# A minibinder on the strands of a LAGLIDADG homing endonuclease

The starting design was a helical minibinder of 65 residues, modelled with its first helix lying across the β-strands of its target, a homing endonuclease LAGLIDADG domain-containing protein from the Parcubacteria group. All structures and changes in binding described here were computed, with nothing measured at the bench.

Target sequence: MKHSSIIMNDVTSPLSEDFIAGLVAGEGSFMWIKQNGTEIPVFQLKMHANERPLFEMIKSKIGLKEKIHEYNHQGRNYVLLLVRKRLVIEQIIIPFFDNRLFGLKKEQFVVWKTHFFELKPYFRYKK

Starting binder sequence: DPDELYDLDDLLDRLFVLADIIMAEQGRNDDPIVIDAESVRRNEAYIRERLGDRNADRIIAFFEQ

A model of the two together, with the target as the first chain:
């Protein structure tokens, strides 16, 4: 009987939280937009557009509603997920990544989180 | 005619996409993206080309306030 130990099945469904944290450690960013002396927090994930289904799975797993943007640059298509709403960052992004990031990305996240709580609220859009 | 007015939040997301493209074209992928009044004015023509004049006016007003 032939056995191949090379490939396992194993597609995990649902997507694991540790997988998301690892992906963000490699592909994600915690950043700022400056506006009139204040700063708007941004969580970003950017990958090749073929990863749109993965982005939809991530959004579903952690409860994000933000649009996935698709754009072309130099013949490659990319997908971009941006989170800039203060409530979403405070209630979803920060709690999810606390204690799940390591190395340089943890350092980026911790500085970003600390600064986030030092800032005043800012206008995001009118309703 | 730009009848496609975006709400401000969606417009800022689209501006971030443009900023990301600009940084990549300049070989500045490792630099933090900073969007402020100066960078918006510097790239105004590109923003108008990609998003239309009405949306560009709203972006400029947002960063100039």

Near the beginning of helix 1, binder Asp9, Asp10 and Asp13 faced the positive charges of target Arg84 and Lys67. In the middle, binder Phe16 rested on a largely hydrophobic patch, and farther along, binder Ile21 and Glu25 reached target His73. A binder loop ran beside target Lys34, while helix 3 and the tail met target Gln35 and Asn36.

Every replacement was made in the binder. Each design was built on, and compared with, the best one so far, called the template.

## Helix 1 and the edges of the interface

The first design changed leucine 12 to aspartate and phenylalanine 62 to histidine. Leu12 had leaned on target Arg84, while Phe62 had touched target Gln35 and Ile40, with a backbone hydrogen bond to the former. Predicted affinity was lower, and the binder could not be placed reliably. Losing hydrophobic side chains may have harmed the interface or the binder's own fold, but neither replacement was tested alone.

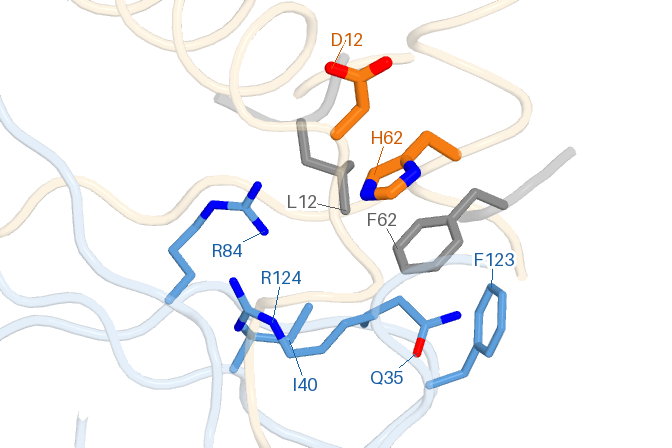
Leucine 12 to aspartate and phenylalanine 62 to histidine, laid onto the template's pose near target Gln35, Ile40 and Arg84, with old side chains gray, new ones orange and target residues blue. The close-ups each come from a single predicted structure, whose polar contacts are dashed; the text follows the consensus of the predictions, so the two can differ.

Next came aspartate 9 to isoleucine with glutamine 65 to leucine. Asp9 had held target Arg84 through a salt bridge and a backbone hydrogen bond, and the backbone of Gln65 had bonded to target Asn36. The pair underperformed in silico and gave no dependable pose. Isoleucine cannot form a salt bridge, which may have contributed.

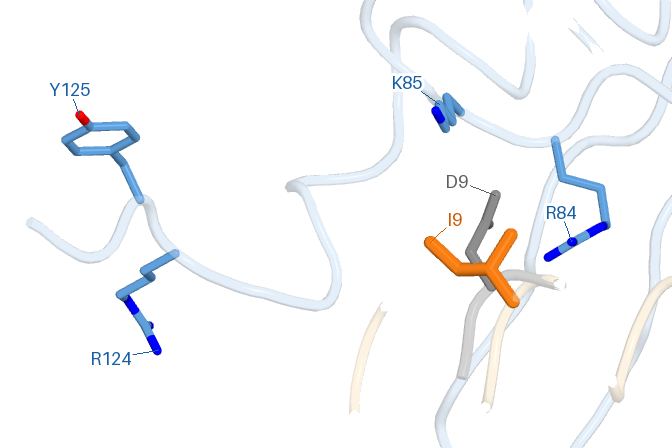
Aspartate 9 to isoleucine, beside target Arg84 and Lys85.

Another design combined leucine 5 to glutamate with aspartate 13 to glutamate. Leu5 had lacked a consistent partner, whereas Asp13 had lain against target His69 and Leu82, hydrogen-bonding to the histidine and pairing with target Arg84. The result was a predicted loss. With the binder's placement uncertain, no new contacts could explain it.

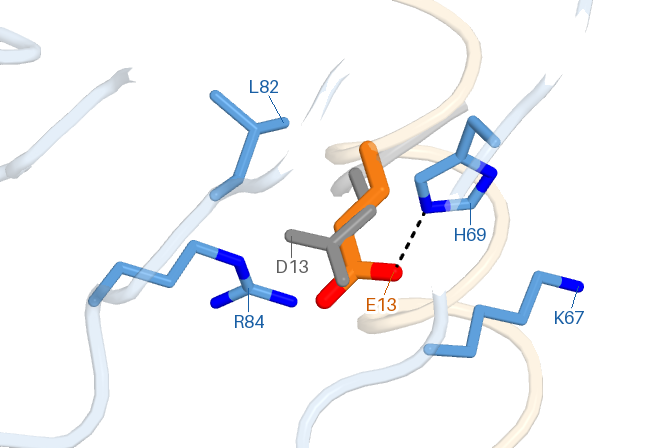
Aspartate 13 to glutamate, among target Lys67, His69, Leu82 and Arg84.

Aspartate 13 to valine was then paired with aspartate 20 to tyrosine. Asp20 had formed a salt bridge with target Lys46 and a hydrogen bond with target Tyr71. Predicted affinity stayed about level, but the binder sat differently. Val13 occupied the patch of target Met31, Ile33, Val42 and Gln44, and Tyr20 grazed target Arg84. New hydrophobic packing perhaps offset the missing salt bridges, so a similar outcome need not mean a similar interface.

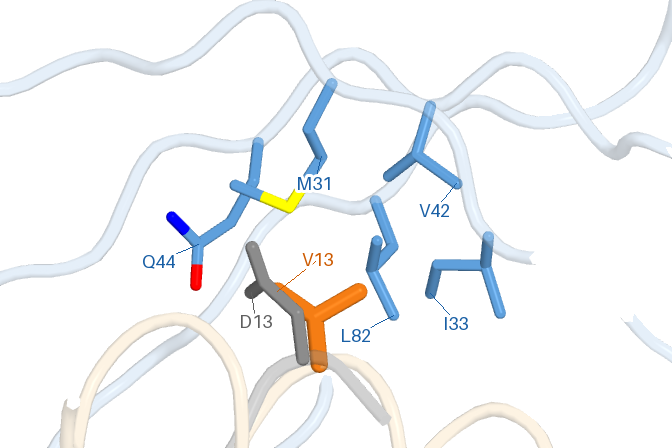
Aspartate 13 to valine, with the old binder laid onto the new pose, by target Met31, Ile33, Val42 and Gln44.

Isoleucine 35 to tyrosine and glutamine 65 to leucine altered residues whose backbones had bonded to target Lys34 and Asn36, respectively. There was no clear predicted gain or loss. Tyr35 only brushed target Ile33 and Leu65 found no lasting partner, but the binder's own Ile33 now met target Gln44 and Leu80, possibly in compensation.

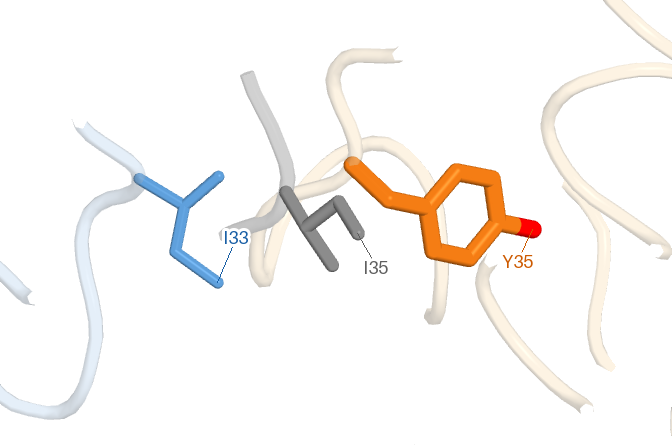
Isoleucine 35 to tyrosine, next to target Ile33.

Aspartate 10 to glutamate lengthened the side chain paired with target Lys67. This design performed much like the template in silico. Glu10 kept the salt bridge, probably because a flexible lysine can accommodate either length of acid.

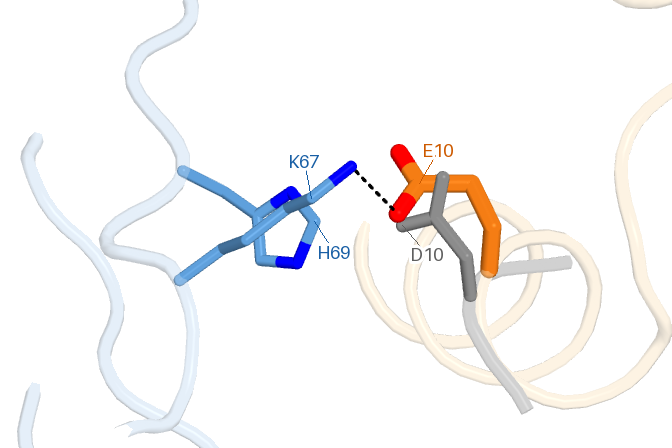
Aspartate 10 to glutamate, with target Lys67 and His69.

Leucine 8 to phenylalanine enlarged a residue that had just reached target Arg124. Predicted affinity was essentially unchanged. Phe8 skimmed target Arg84, and binder Ala24 picked up contact with target His73. Position 8 seemed too peripheral for the ring to bury much surface.

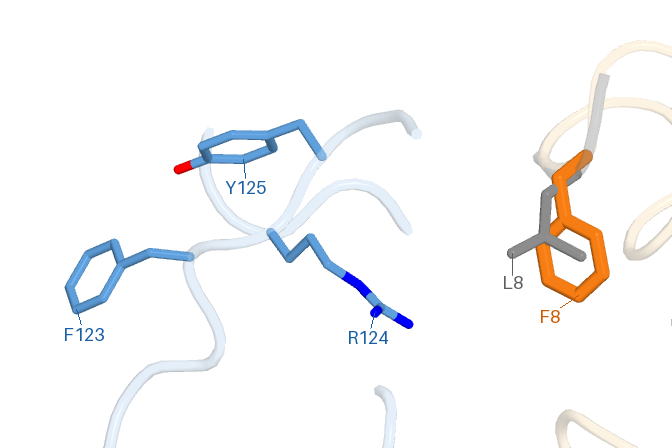
Leucine 8 to phenylalanine, near target Phe123, Arg124 and Tyr125.

Aspartate 13 to glutamate was also made alone, at the site bordered by target His69, Leu82 and Arg84. It underperformed in silico, leaving the pose unresolved. Since the charge was preserved, the likely problem was length: an extra methylene could keep the carboxylate from meeting the histidine and arginine together.

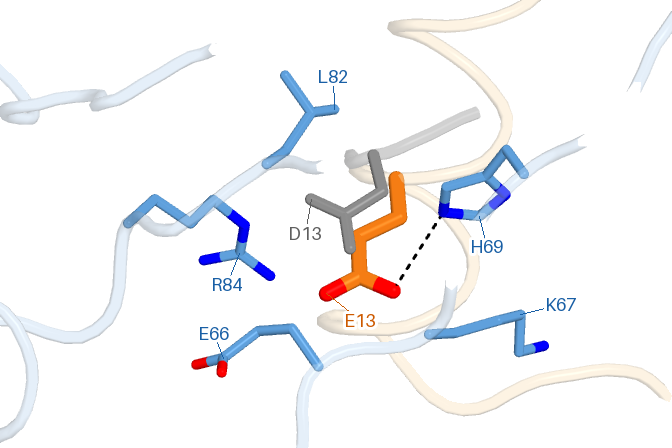
Aspartate 13 to glutamate, shown with target Glu66, Lys67, His69, Leu82 and Arg84.

Combining aspartate 10 to glutamate with aspartate 13 to glutamate extended the partners of both target Lys67 and Arg84. Predicted affinity was lower, again without a trustworthy pose. The single replacements pointed to Glu13 as the probable cause. The starting design remained the template.

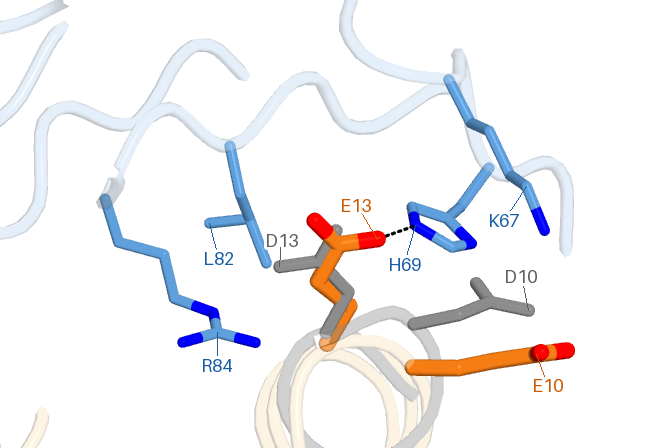
Aspartates 10 and 13 to glutamate, facing target Lys67, His69, Leu82 and Arg84.

## The binder loop beside target Trp32

Proline 32 to glutamine changed a loop residue that had made no regular contact with the target. The design outperformed the template in silico and took its place. The pose shifted, and Gln32 lay against target Trp32 and Lys34. Backbone hydrogen bonds now joined binder Asp31 to target Trp32, and binder Ile33 to target Trp32 and Lys34. Some contacts went, including binder Leu12 against target Arg84 and the bond from binder Phe62 to target Gln35. Proline restricts backbone shape and has no amide hydrogen, so removing it plausibly freed the loop to pair with the target strand.

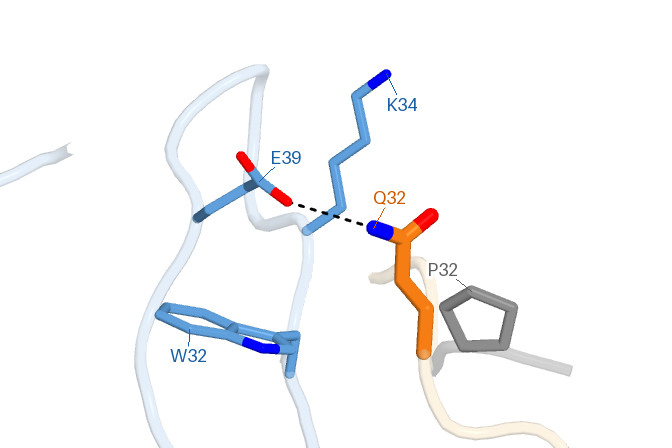
Proline 32 to glutamine, with the old binder laid onto the new pose, beside target Trp32, Lys34 and Glu39.

## The face of the target's strands and its borders

With Gln32 carried forward, phenylalanine 16 to isoleucine was combined with aspartate 20 to tryptophan. Phe16 had covered target Ile33, Gln44 and Leu82, and Asp20 had paired with target Lys46. A large predicted loss followed. Ile16 still touched target Ile33 and Leu82, while Trp20 met target Met31 and hydrogen-bonded to target Gln44. The binder loop lost part of its hold. A smaller side chain at 16 or crowding at 20 could each have been responsible.

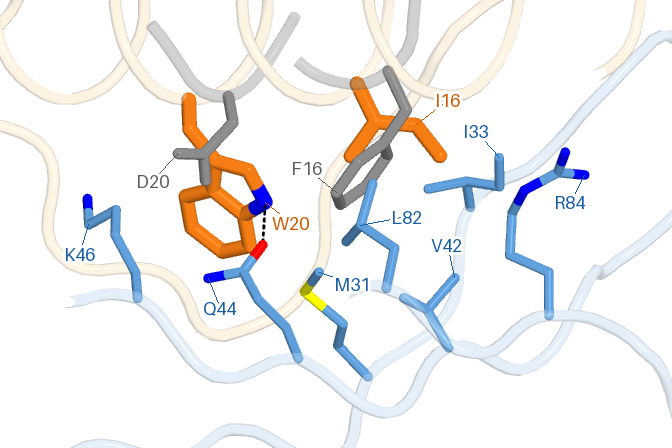
Phenylalanine 16 to isoleucine and aspartate 20 to tryptophan, over target Met31, Ile33, Gln44, Lys46 and Leu82.

Aspartate 13 to leucine came with glutamate 25 to glutamine. Asp13 had retained its salt bridge to target Arg84, and Glu25 had hydrogen-bonded to target His73. Predicted affinity was far lower. In a shifted pose, Leu13 rested on target His69, Leu80 and Leu82, and Gln25 had no stable contact. Binder Asp9 and Asp10 also lost bonds to target Arg84 and Lys67. Hydrophobic packing apparently could not make up for polar links at both ends of the helix.

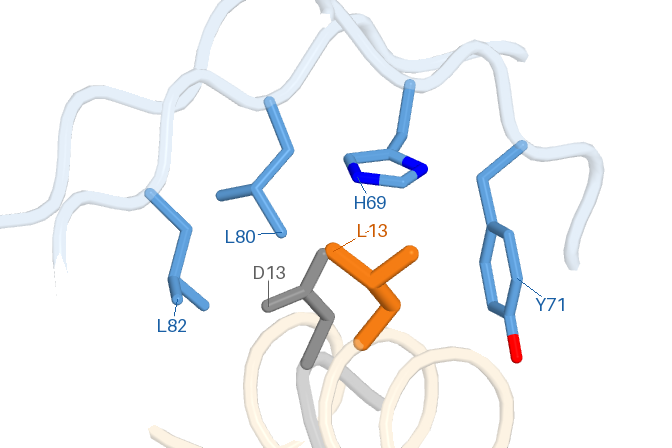
Aspartate 13 to leucine, with the old binder laid onto the new pose, near target His69, Leu80 and Leu82.

In helix 2, arginine 50 to aspartate reversed the charge of a residue that had only grazed target Asn72. It underperformed by a wide margin in silico. Asp50 made faint contact with target Tyr71 and Asn72, while binder Phe16, Val17 and Ile21 lost packing against target Gln44, His69 and Tyr71, respectively. The contacts at position 50 did not explain so large an effect, which may have arisen indirectly through the seating of helix 1 in this template.

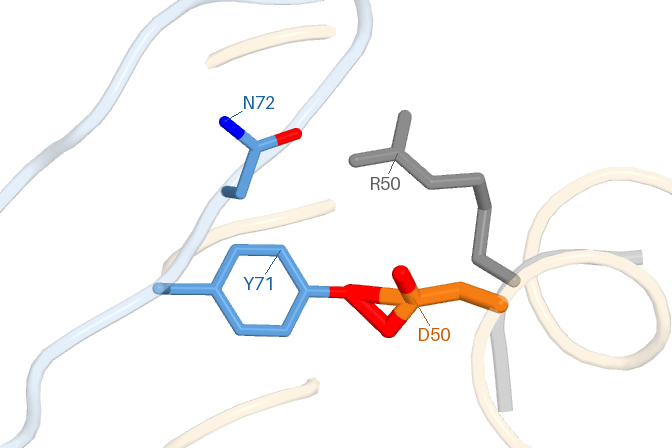
Arginine 50 to aspartate, with the old binder laid onto the new pose, by target Tyr71 and Asn72.

Isoleucine 21 to phenylalanine put a ring where the binder had touched target Tyr71 and His73. This brought a predicted loss. Phe21 kept both partners and added target Tyr78, but binder Phe16 parted from target Gln44, and binder Val17 from target His69. The extra bulk may have won local contact at the expense of the neighboring helical turn.

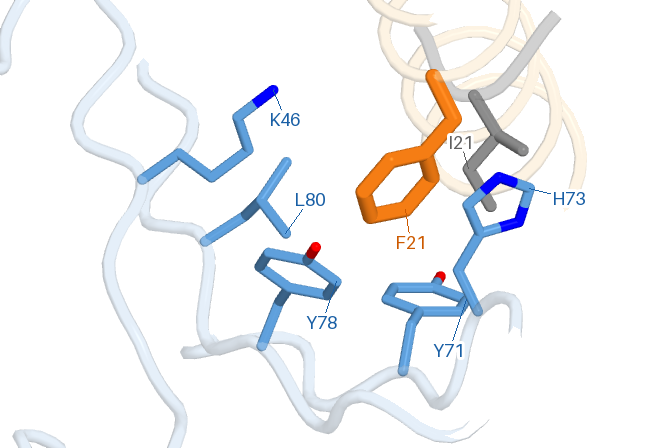
Isoleucine 21 to phenylalanine, among target Tyr71, His73 and Tyr78.

In the binder loop, aspartate 31 to phenylalanine accompanied isoleucine 33 to methionine. Both old residues had made backbone bonds to target Trp32, and binder Ile33 had also bonded to target Lys34 and touched target Met31. Predicted affinity came out lower. Phe31 lay against target Gln108 instead, and Met33 kept only the bond to target Trp32. Weaker backbone pairing was a plausible cause.

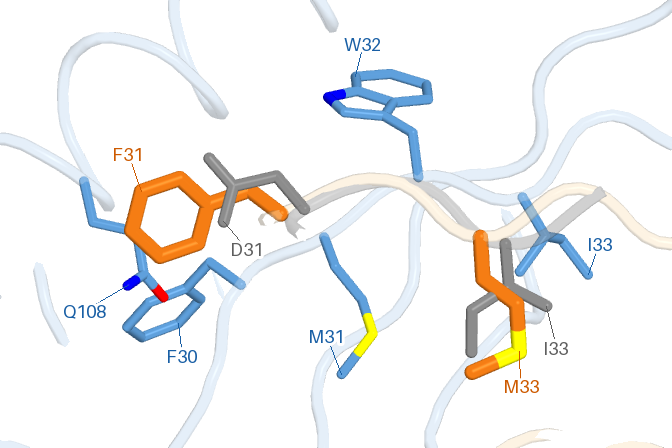
Aspartate 31 to phenylalanine and isoleucine 33 to methionine, near target Met31, Trp32 and Gln108.

Isoleucine 21 to glutamine and arginine 50 to glutamate replaced one residue resting on target Tyr71 and His73 and another brushing target Asn72. The design underperformed in silico. The pose moved, and both new side chains hydrogen-bonded to target His73, which lost its contact with binder Glu25. The new bonds seemingly displaced an existing one while hydrophobic packing was given up.

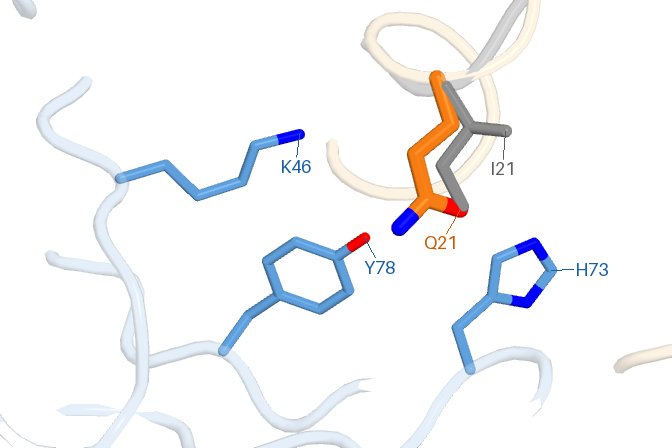
Isoleucine 21 to glutamine, with the old binder laid onto the new pose, beside target Lys46, His73 and Tyr78.

Valine 17 to isoleucine was joined by aspartate 20 to glutamine. Val17 had sat against target His69, Tyr71 and Leu80, and Asp20 had paired with target Lys46. Predicted affinity was far higher, and this design became the template. Ile17 kept the same partners, while Gln20 exchanged the salt bridge for a hydrogen bond to target Gln44.

The binder loop adjusted too: Gln32 bonded to the backbone of target Trp32, and binder Ile33 and Val34 settled against target Ile33 and Lys34. Binder Asp9 lost its salt bridge and binder Asp31 its backbone bond. Isoleucine's extra carbon may have filled its site better, and glutamine's longer, neutral side chain may have suited target Gln44, but their contributions could not be separated.

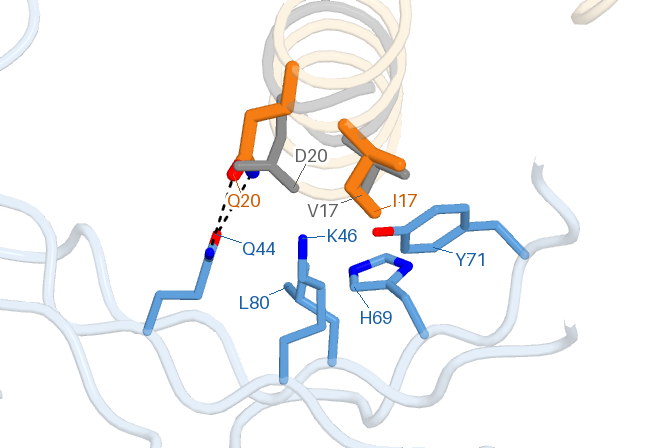
Valine 17 to isoleucine and aspartate 20 to glutamine, with target Gln44, Lys46, His69, Tyr71 and Leu80.

## The two ends of helix 1

On the template carrying Ile17, Gln20 and Gln32, glutamate 25 to aspartate was combined with arginine 50 to aspartate. Glu25 had bonded to target His73, and Arg50 had lightly touched target Asn72. The design roughly matched the template in silico and was not kept. Asp25 formed a salt bridge with target Arg76, which binder Ile21 also now touched, and Asp50 stayed marginal. Either that bridge or the altered template might explain why Asp50 was tolerated here.

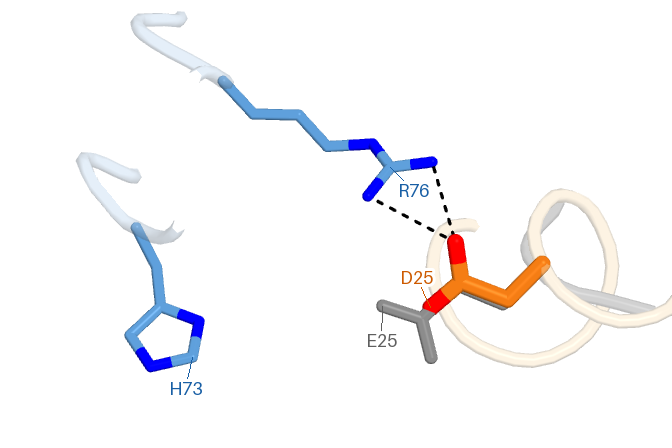
Glutamate 25 to aspartate, near target His73 and Arg76.

Aspartate 9 to glutamate and aspartate 13 to tyrosine changed two partners of target Arg84, which Asp9 had bound through its backbone and Asp13 through its charge. The predicted loss was large. Glu9 made no persistent contact, and Tyr13 lay against target His69, Leu82 and Arg84 without the former hydrogen bond or salt bridge. This fitted a need for a short acid at position 13 in this pose, although Glu9 may have shared the blame.

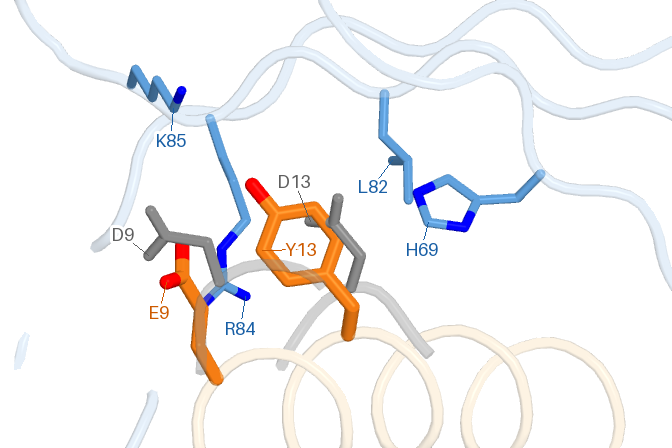
Aspartate 9 to glutamate and aspartate 13 to tyrosine, by target His69, Leu82, Arg84 and Lys85.

## The whole interface

The best design carried valine 17 to isoleucine, aspartate 20 to glutamine and proline 32 to glutamine. Its predicted affinity was far higher than that of the starting design, and its interface was modelled with confidence.

Final binder sequence: DPDELYDLDDLLDRLFILAQIIMAEQGRNDDQIVIDAESVRRNEAYIRERLGDRNADRIIAFFEQ

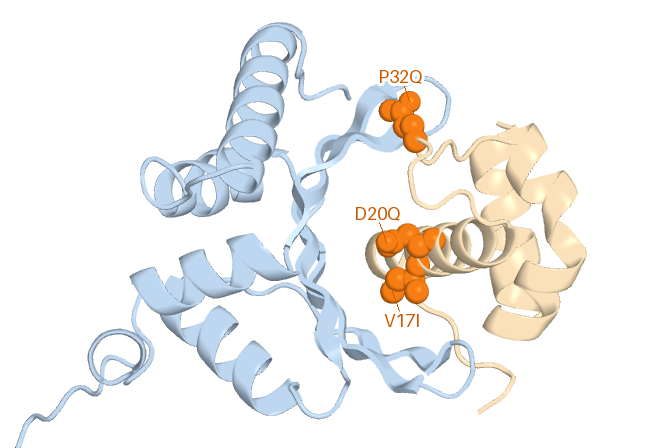
The final complex, with the target pale blue, the binder pale orange and side chains that differ from the start as orange spheres.

The predictions favored a helix with a hydrophobic middle and polar ends. In the middle, binder Phe16 covered target Met31, Ile33, Val42 and Leu82, while isoleucines at binder positions 17 and 21 spanned target His69, Tyr71, His73 and Leu80. A neutral amide at position 20, favored together with Ile17, reached target Gln44. Toward the ends, aspartate at position 13 engaged target His69 and Arg84, either acid at position 10 paired with target Lys67, and an acid at position 25 met target His73 or Arg76.

Beside the helix, the predictions favored a loop at binder positions 32 to 35 that could hydrogen-bond to the target backbone from Trp32 to Asn36, with glutamine rather than proline at position 32. Binder Phe63 added packing against target Gln35 and Asn36.

The clearest things to avoid, on the computed evidence, were lengthening binder Asp13 to glutamate and enlarging binder Ile21 to phenylalanine. Bulky uncharged residues at position 13 and the pairing of Ile16 with Trp20 were also disfavored, though seen only in combined replacements, and an acid at position 50 was a risk that depended on the rest of the binder.